User: The target is a mannose-6-phosphate isomerase-like protein of the cupin superfamily, from Actinomycetes, and the binder is a nanobody. Residues are numbered sequentially along each chain as shown. Every structure and binding change discussed here is a computational model's prediction, not an observation.
Target sequence: MLTKITPAAEAASLDEYWSQRVLTAANGNLFKVAKGLGSTRWHAHDDQDETFLMLAGTLTVHLRDGSVELTPGDLLVIPRGVEHRPEAAGEARFLLVGPEVTSTEAGGKPA
Starting nanobody, the first parent sequence: DVQLQASGGGSVQAGGSLRLSCVASQNINSFQYMGWYRQVPGSQRERVALILPKSTEYAGSVEGRFTISRDNAKNSIYLQMNNLKPEDSAVYYCRAVDSGSYWGQGTQVTVSS

Predicted complex (target, then binder):
């Protein structure tokens, strides 16, 4: 039996900021949600590209040469090796897609 | 500290079957997901199968031949490997993920033609 998942509801139910919950997997990717407030440390993922799909709020992704602001419905792919620092002035909720849970700064605790 | 112990490897002829077991030292309901990985010498570990609370996912090369399952009462996951091929030969590792990642010791699977 196939099971529908509602990522927005899953993200809203999270207890902790910058901590990824894995929802499902397909074609070698994990589909995960997180919510954020404040900022993480600068980090990069050498072993994967990381996709953000905004669900609620606003997320500013700082890059070394500029910033990208994401609002609901926006999608951004961070290529492997690219340093970035997500920041949210208010609670932001987003879907992440990639082959692994990022176990450090991107999916971990704020700086 | 989480300990994972994989077993059930061995030698088998092509077309044969093996069943791998991985026993965790704690309740496996606490993990976000678990899975099986394999590695041949000189290569990176390859993801073979994942089991999540409501779903499973397989590498394309094993889909239809391998089945991952779980027994919460025994704190164990299993990998039923059917119709084995020589290219399935590898050391197989189990993994559990929550906020961190834990690996078991490997179990060797050897498939001869």
């Amino acid at each position: 039996m196939l099971t529908k998942i509602t990522p927005a509801a899953e993200a809203a139910s999270l207890d902790e900021y910058w901590s990824q919950r894995v929802l499902t997997a397909a074609n070698g990717n994990l589909f995960k949600v997180a919510k954020g407030l404040g900022s993480t440390r600068w980090h990069a993922h050498d072993d994967q590209d990381e996709t953000f799909l905004m669900l609620a709020g606003t997320l500013t992704v700082h890059l070394r040469d500029g910033s990208v602001e994401l609002t609901p419905g926006d999608l951004l792919v961070i290529p492997r090796g690219v340093e970035h620092r997500p920041e949210a002035a208010g609670e932001a909720r987003f879907l992440l897609v990639g082959p692994e849970v990022t176990s450090t700064e991107a999916g971990g605790k704020p700086a | 500290d989480v300990q994972l112990q994989a077993s059930g490897g061995g030698s088998v002829q092509a077309g044969g079957s093996l069943r791998l077991s991985c026993v965790a030292s704690q309740n496996i309901n606490s993990f976000q997901y678990m899975g099986w990985y394999r590695q041949v010498p000189g290569s990176q570990r390859e993801r073979v199968a994942l089991i999540l609370p409501k779903s499973t996912e397989y590498a394309g090369s094993v889909e239809g031949r391998f089945t991952i399952s779980r027994d919460n009462a025994k704190n164990s996951i299993y990998l039923q490997m059917n119709n084995l091929k020589p290219e399935d030969s590898a050391v197989y590792y189990c993994r559990a993920v929550d906020s961190g990642s834990y690996w078991g010791q490997g179990t060797q699977v050897t498939v001869s033609s």
How would p.Lys54His in CDR2 and p.Asp98Ser in CDR3, made together, change the interaction with the target?

Advisor: The pair is predicted to weaken it. In the parent sequence, neither Lys54 nor Asp98 holds a steady contact with the target, and the model cannot place the variant's interface reliably. The contacts therefore don't explain the loss, and the two substitutions can't be told apart. The parent sequence stays as it is.

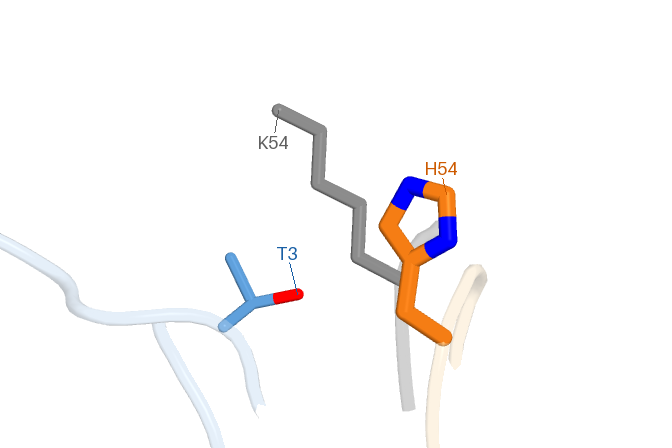
Close-up of p.Lys54His near the target's Thr3, with the old side chain in gray, the new one in orange and the target in blue. Each close-up shows one of several predicted models, with close polar atoms joined by dashes; the discussion ignores those that don't recur across predictions.

User: Next is a round with p.Leu52Trp in CDR2 and p.Arg95Ala in CDR3. Does this pair make the nanobody a weaker binder of the target?

Advisor: Yes, much weaker, by prediction. The binder's Leu52 packs against Val22 and Thr24 of the target, while its Arg95 forms a salt bridge with the target's Glu100. Alanine has no charge, so that salt bridge cannot form, and tryptophan may be too bulky for leucine's place. The variant has no dependable modelled pose, and the round doesn't show which substitution costs more. Neither is kept.

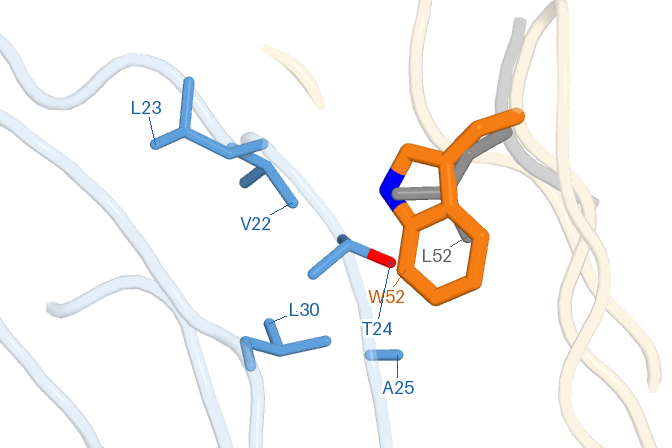
Close-up of p.Leu52Trp laid onto the earlier design's pose, with the target's Val22, Thr24, Ala25 and Leu30 among the residues drawn.

User: How does the p.Gln32Asp variant, changed in CDR1, stack up against the parent sequence on binding?

Advisor: Behind it, according to the model. The side chain of Gln32 hydrogen-bonds to the backbone of the target's Gln20 and Val22. Aspartate is shorter and negatively charged, so it probably can't replace both bonds, though its own contacts are not predicted with confidence. Gln32 remains in the parent sequence.

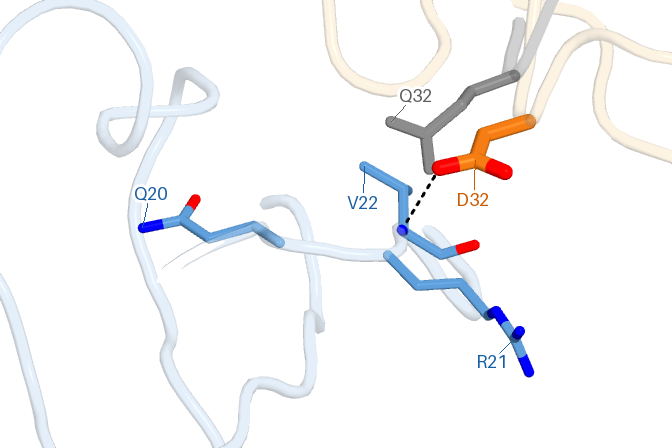
Close-up of p.Gln32Asp with the target's Gln20, Arg21 and Val22.

User: Now two CDR3 substitutions together, p.Arg95Lys and p.Gly100Ser. Is this variant a stronger binder than the parent sequence?

Advisor: Yes, far stronger, by prediction. Lys95 keeps the salt bridge with the target's Glu100, as expected when one positive charge replaces another. Gly100 had no steady contact, and Ser100 makes only a light one with Thr104. Elsewhere, the binder's Gln32 now also packs on Val22, and its Tyr33 packs on Val101 and hydrogen-bonds to that residue's backbone. The round doesn't separate the two substitutions, so neither gets sole credit. Both are carried forward into a new parent sequence.

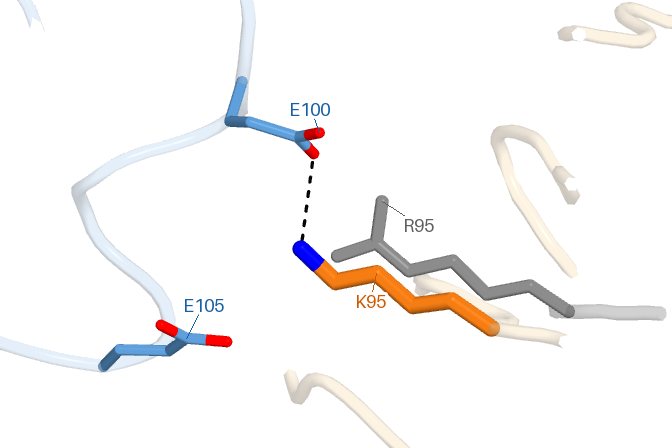
Close-up of p.Arg95Lys with the target's Glu100 and Glu105.

User: From that new parent sequence, how would p.Tyr33Asp in CDR1 and p.Ser99Asp in CDR3 together change the interaction?

Advisor: They are predicted to weaken it greatly. Tyr33 packs on the target's Val22, Leu30 and Val101, and it hydrogen-bonds to Glu100 and to the backbone of Val101. Ser99 only grazes Thr104. Aspartate at 33 loses the aromatic ring and puts a negative charge near Glu100, a likely liability, but the model finds no trustworthy pose and the effects remain combined. Both substitutions are dropped.

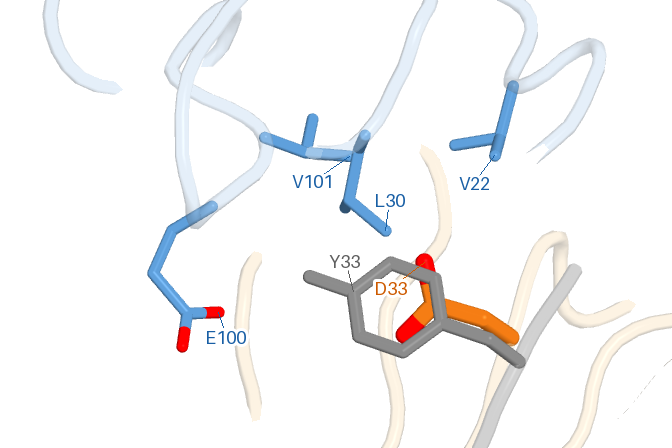
Close-up of p.Tyr33Asp with the target's Val22, Leu30, Glu100 and Val101.

User: Does p.Glu57Thr, in CDR2, make this nanobody a weaker binder of the target?

Advisor: Yes, weaker, the model predicts. Glu57 packs on the target's Ala26 and Asn27, and its side chain hydrogen-bonds to the backbone of Asn27 and Gly28. Thr57 manages only a faint contact with Gly28, probably because it is shorter. The binder's framework residue Arg47 gains packing on Gly28 but loses its salt bridge with Glu100. Glu57 is retained.

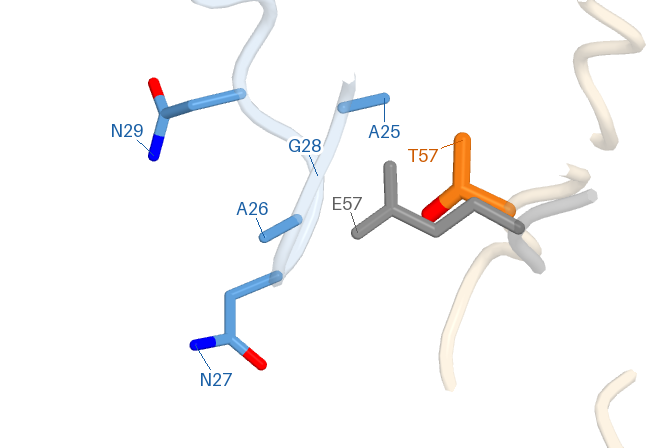
Close-up of p.Glu57Thr with the target's Ala26, Asn27 and Gly28 among the residues drawn.

User: How does the variant with p.Tyr33Phe in CDR1 and p.Ser101Leu in CDR3 stack up against the parent sequence?

Advisor: Far behind it, by prediction. Phenylalanine keeps an aromatic ring but lacks tyrosine's hydroxyl, so it cannot reproduce the side-chain hydrogen bonds to Glu100 and the Val101 backbone. Ser101 has just a slight contact with Thr104. The hydroxyl's loss is a plausible part of the cost, but p.Ser101Leu may contribute, and the variant's contacts are not reliably modelled. The parent sequence is unchanged.

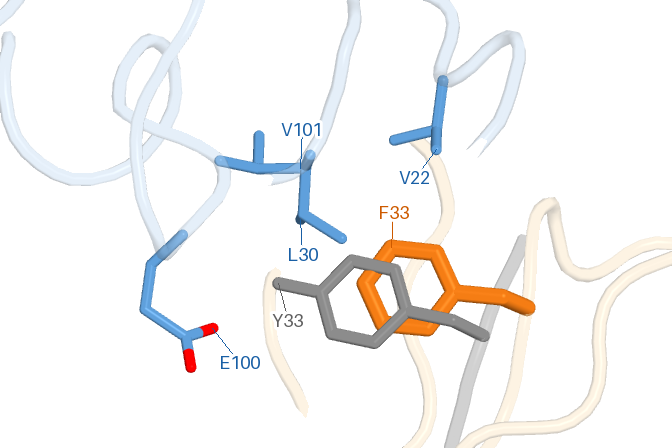
Close-up of p.Tyr33Phe with the target's Val22, Leu30, Glu100 and Val101.

User: Back in CDR2, is the p.Glu57Gln variant a stronger binder than the parent sequence?

Advisor: No, the two are predicted to be equivalent. Gln57 still hydrogen-bonds to the backbone of the target's Asn27 and Gly28, while its packing moves from Ala26 and Asn27 to Ala25 and Ala26. Glutamine is about as long as glutamate but uncharged, which suggests that size and polarity matter here more than negative charge. With no predicted gain, Glu57 stays.

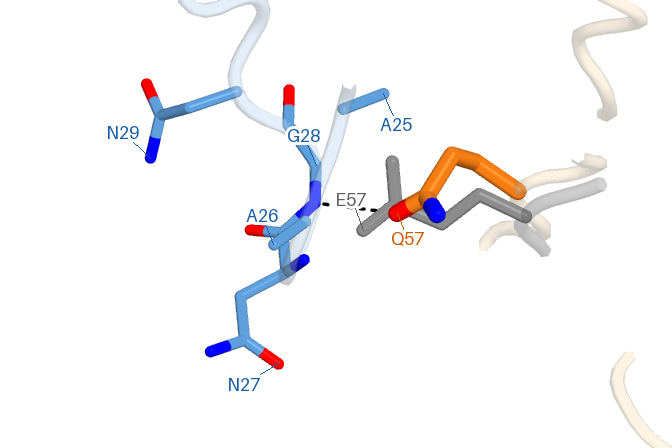
Close-up of p.Glu57Gln with the target's Ala25, Ala26, Asn27 and Gly28 among the residues drawn.

User: How would p.Glu57Tyr in CDR2, together with p.Lys95Arg in CDR3, change the interaction?

Advisor: It is predicted to become much weaker. Glu57's backbone-directed hydrogen bonds and Lys95's salt bridge with Glu100 are both at stake. Arginine keeps the positive charge, whereas tyrosine replaces glutamate with a bulky aromatic ring that may fit poorly. That makes position 57 the likelier problem, but no confident contacts are available to settle it. Neither substitution is adopted.

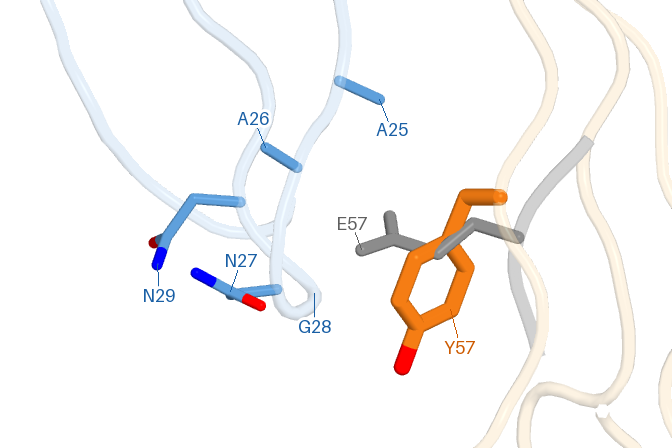
Close-up of p.Glu57Tyr with the target's Ala26, Asn27 and Gly28 among the residues drawn.

User: Do p.Gln32Asn in CDR1 and p.Leu52Ile in CDR2 together make this a weaker binder of the target?

Advisor: Yes, much weaker, by prediction. Asn32 keeps a hydrogen bond to the backbone of Val22 and packs on Arg21 and Val22, but the bond to Gln20 is gone, perhaps because asparagine is shorter. Ile52 still packs, on Val22 and Thr24 instead of Thr24 and Ala25. Tyr33 also loses its hydrogen bond to the Val101 backbone, and Glu57 its packing on Asn27. The blame can't be divided, and the parent sequence stands.

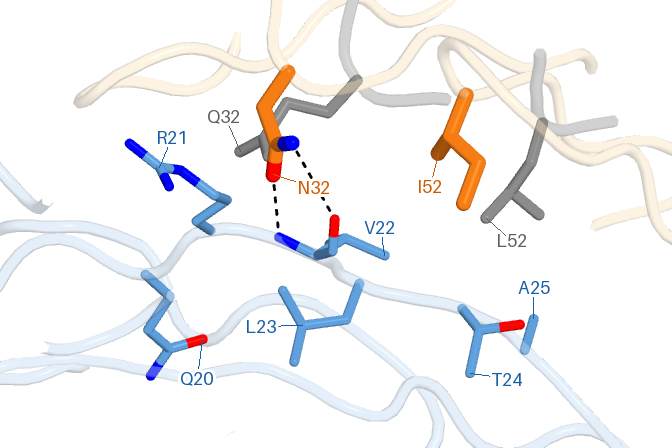
Close-up of p.Gln32Asn and p.Leu52Ile with the target's Gln20, Val22, Thr24 and Ala25 among the residues drawn.

User: How does the p.Ser101Phe variant, in CDR3, stack up against the parent sequence on binding?

Advisor: Roughly level, in the model's estimate. Ser101 hardly contacts Thr104, while the larger, aromatic Phe101 packs on both Val101 and Thr104. Against that, Glu57 loses its packing on Asn27, which may offset the new contact. Ser101 is kept.

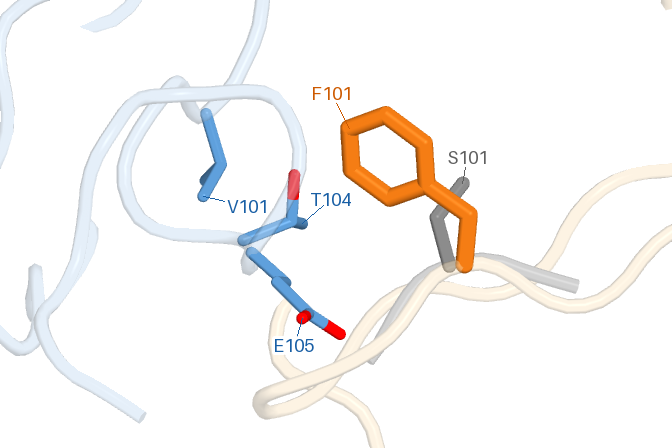
Close-up of p.Ser101Phe with the target's Val101, Thr104 and Glu105.

User: Is the variant with p.Leu52Ala in CDR2 and p.Ser100Arg in CDR3 a stronger binder than the parent sequence?

Advisor: No, it is predicted to be much weaker. Leu52 packs on the target's Thr24 and Ala25, but the small Ala52 reaches nothing steadily. Arg100 exchanges a light contact with Thr104 for an equally light one with Glu105, and the binder's Leu50 gains packing on Leu30. Lost nonpolar bulk at 52 is a reasonable suspect, though the round doesn't isolate it. Both substitutions are left out.

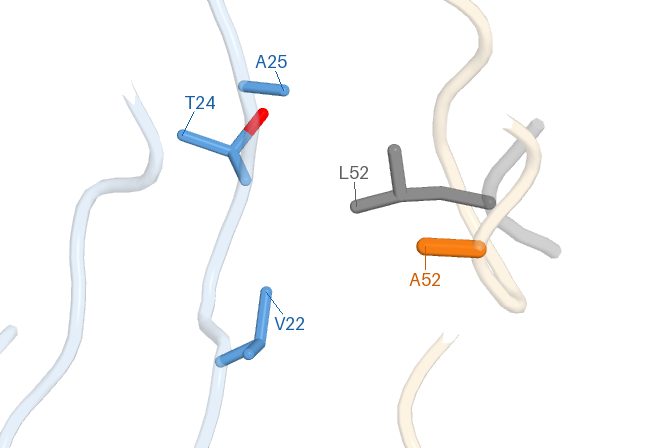
Close-up of p.Leu52Ala with the target's Val22, Thr24 and Ala25.

User: How would p.Glu57Pro, in CDR2, change the interaction with the target?

Advisor: It would weaken it greatly, by prediction. Proline's side chain is nonpolar and cannot hydrogen-bond to the backbone of Asn27 and Gly28 as Glu57 does. That loss probably contributes, although the variant's own pose is uncertain. Glu57 remains.

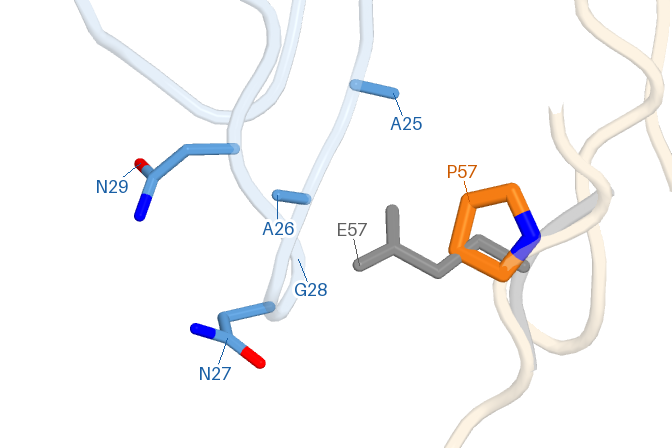
Close-up of p.Glu57Pro laid onto the earlier design's pose, with the target's Ala26, Asn27 and Gly28 among the residues drawn.

User: Does p.Gln32Thr, in CDR1, make this nanobody a weaker binder of the target?

Advisor: Yes, far weaker, the model predicts. Gln32 packs on Val22 and hydrogen-bonds to the backbone of Gln20 and Val22. Threonine is polar but shorter, so it probably can't cover the same ground. The model offers no firm contacts for Thr32, and Gln32 is retained.

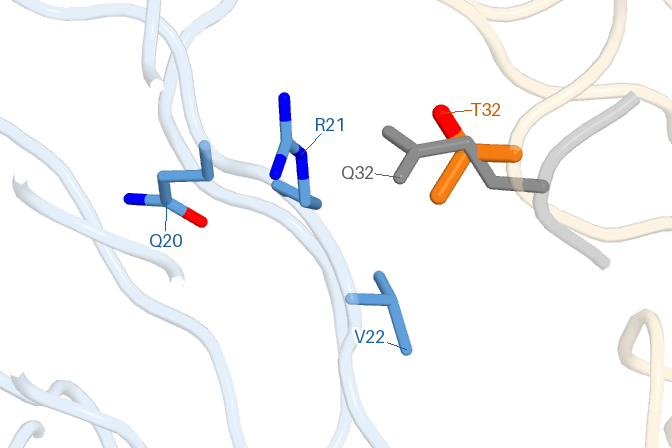
Close-up of p.Gln32Thr with the target's Gln20, Arg21 and Val22.

User: How does the variant with p.Glu57Arg in CDR2 and p.Val97Leu in CDR3 stack up against the parent sequence?

Advisor: Far behind it, by prediction. Arg57 packs on Ala25 and hydrogen-bonds to its backbone, abandoning Asn27 and Gly28. Leu97 still packs on Val101, as Val97 does. Arg47 gains packing on Leu30, but Gln32 loses its packing on Val22, and Tyr33 loses both its packing on Val101 and its hydrogen bond to that backbone. Arginine's larger, positively charged side chain may suit position 57 poorly, but the pair isn't separated. The parent sequence carries on unaltered.

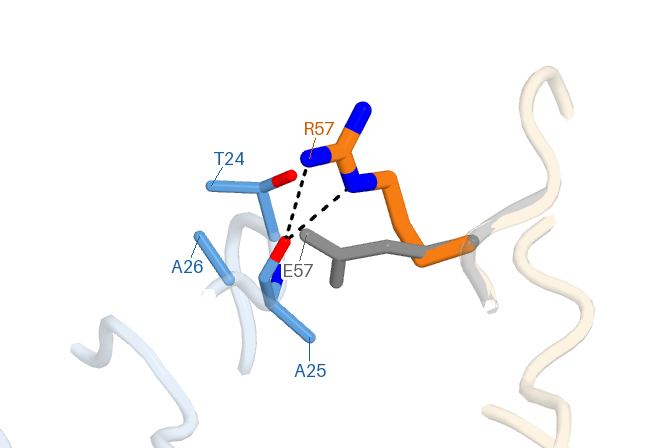
Close-up of p.Glu57Arg, with the old binder laid onto the new pose and the target's Thr24, Ala25 and Ala26 drawn.

User: Is the p.Glu57Asp variant, in CDR2, a stronger binder than the parent sequence?

Advisor: No, it is predicted to be weaker. Asp57 keeps the hydrogen bonds to the backbone of Asn27 and Gly28 and the packing on Ala26, but not the packing on Asn27. Arg47 gains packing on Gly28. Aspartate has the same charge in a shorter side chain, so lost reach is a likely reason. Glu57 holds its place.

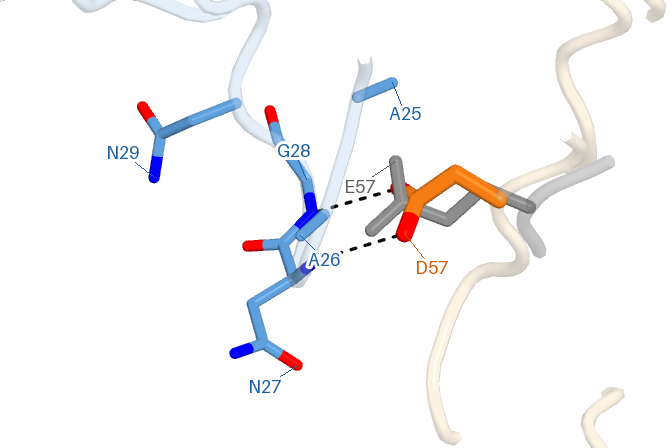
Close-up of p.Glu57Asp with the target's Ala26, Asn27 and Gly28 among the residues drawn.

User: How would p.Gln32Ser in CDR1 and p.Glu57Ala in CDR2 together change the interaction?

Advisor: They are predicted to weaken it greatly. Both parent residues hydrogen-bond to target backbone: Gln32 to Gln20 and Val22, Glu57 to Asn27 and Gly28. Serine is much shorter than glutamine, and alanine's side chain cannot hydrogen-bond at all. Both losses may count, but the interface is not confidently modelled and their shares are unknown. Neither substitution is taken up.

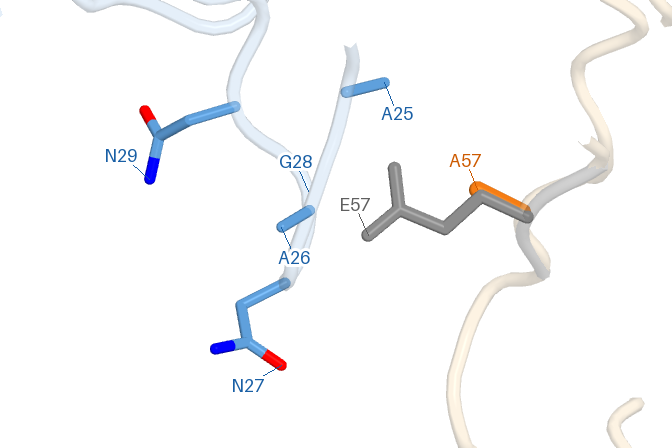
Close-up of p.Glu57Ala laid onto the earlier design's pose, with the target's Ala26, Asn27 and Gly28 among the residues drawn.

User: Does p.Ser99Ala, in CDR3, make this a weaker binder of the target?

Advisor: No, binding is predicted to be essentially unchanged. Ser99 and Ala99 both make only a marginal contact with Thr104, so the serine hydroxyl seems to matter little. Ser99 stays in the parent sequence.

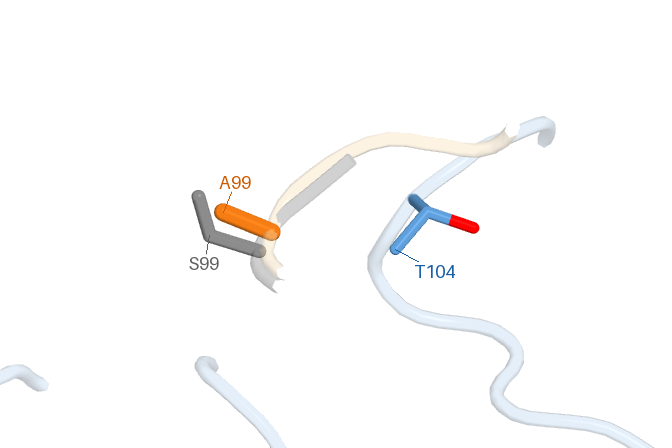
Close-up of p.Ser99Ala with the target's Thr104.

User: How does the p.Ser55Val variant, in CDR2, stack up against the parent sequence on binding?

Advisor: Ahead of it, by prediction. Ser55 has no steady contact with the target, while Val55 lightly touches Thr24 and Ala25. A larger, nonpolar side chain may help by adding that contact, modest as it is. This substitution was tested alone, so the predicted gain belongs to it, and it is carried forward.

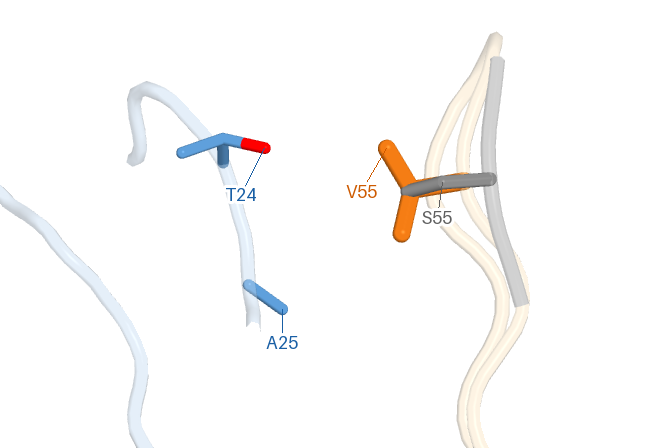
Close-up of p.Ser55Val with the target's Thr24 and Ala25.

User: Which design is best overall, and what does this target want from a binder?

Advisor: The best is the last parent sequence, which carries p.Arg95Lys, p.Gly100Ser and p.Ser55Val. It is predicted to bind far better than the starting nanobody, with moderate confidence in its modelled interface.
Final sequence: DVQLQASGGGSVQAGGSLRLSCVASQNINSFQYMGWYRQVPGSQRERVALILPKVTEYAGSVEGRFTISRDNAKNSIYLQMNNLKPEDSAVYYCKAVDSSSYWGQGTQVTVSS

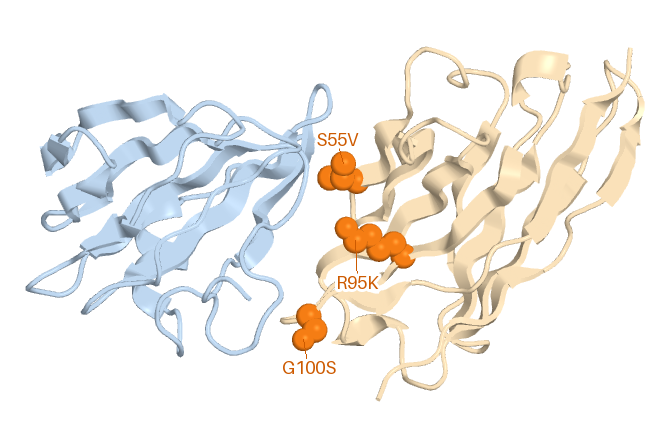
The whole final complex, with the target in pale blue, the binder in pale orange and the side chains that differ from the start as orange spheres.

The predictions favor a long, neutral, polar side chain at position 32, where glutamine reaches the backbone of Gln20 and Val22. Aspartate and threonine both fare worse there on their own. Position 57 also favors a long, polar side chain that can hydrogen-bond to the backbone of Asn27 and Gly28. Glutamate and glutamine do about equally well, while aspartate, threonine and proline lose ground.

Tyrosine looks valuable at 33, since it combines aromatic packing with hydrogen bonds to Glu100 and the Val101 backbone. Leucine at 52 supplies nonpolar packing near Val22, Thr24 and Ala25. Replacements at both positions always came with a second substitution, so these preferences are less certain. At 95, a positive charge suits Glu100. Lysine is in the best design, but its advantage over arginine was never isolated.

Valine at 55 is a predicted improvement over serine. Positions 99 and 101 look more tolerant, as alanine at 99 and phenylalanine at 101 change little. What the predictions advise against is shortening the side chain at 32 or 57, or placing proline at 57. More tentatively, they also caution against giving up the tyrosine at 33, the leucine at 52 or the positive charge at 95.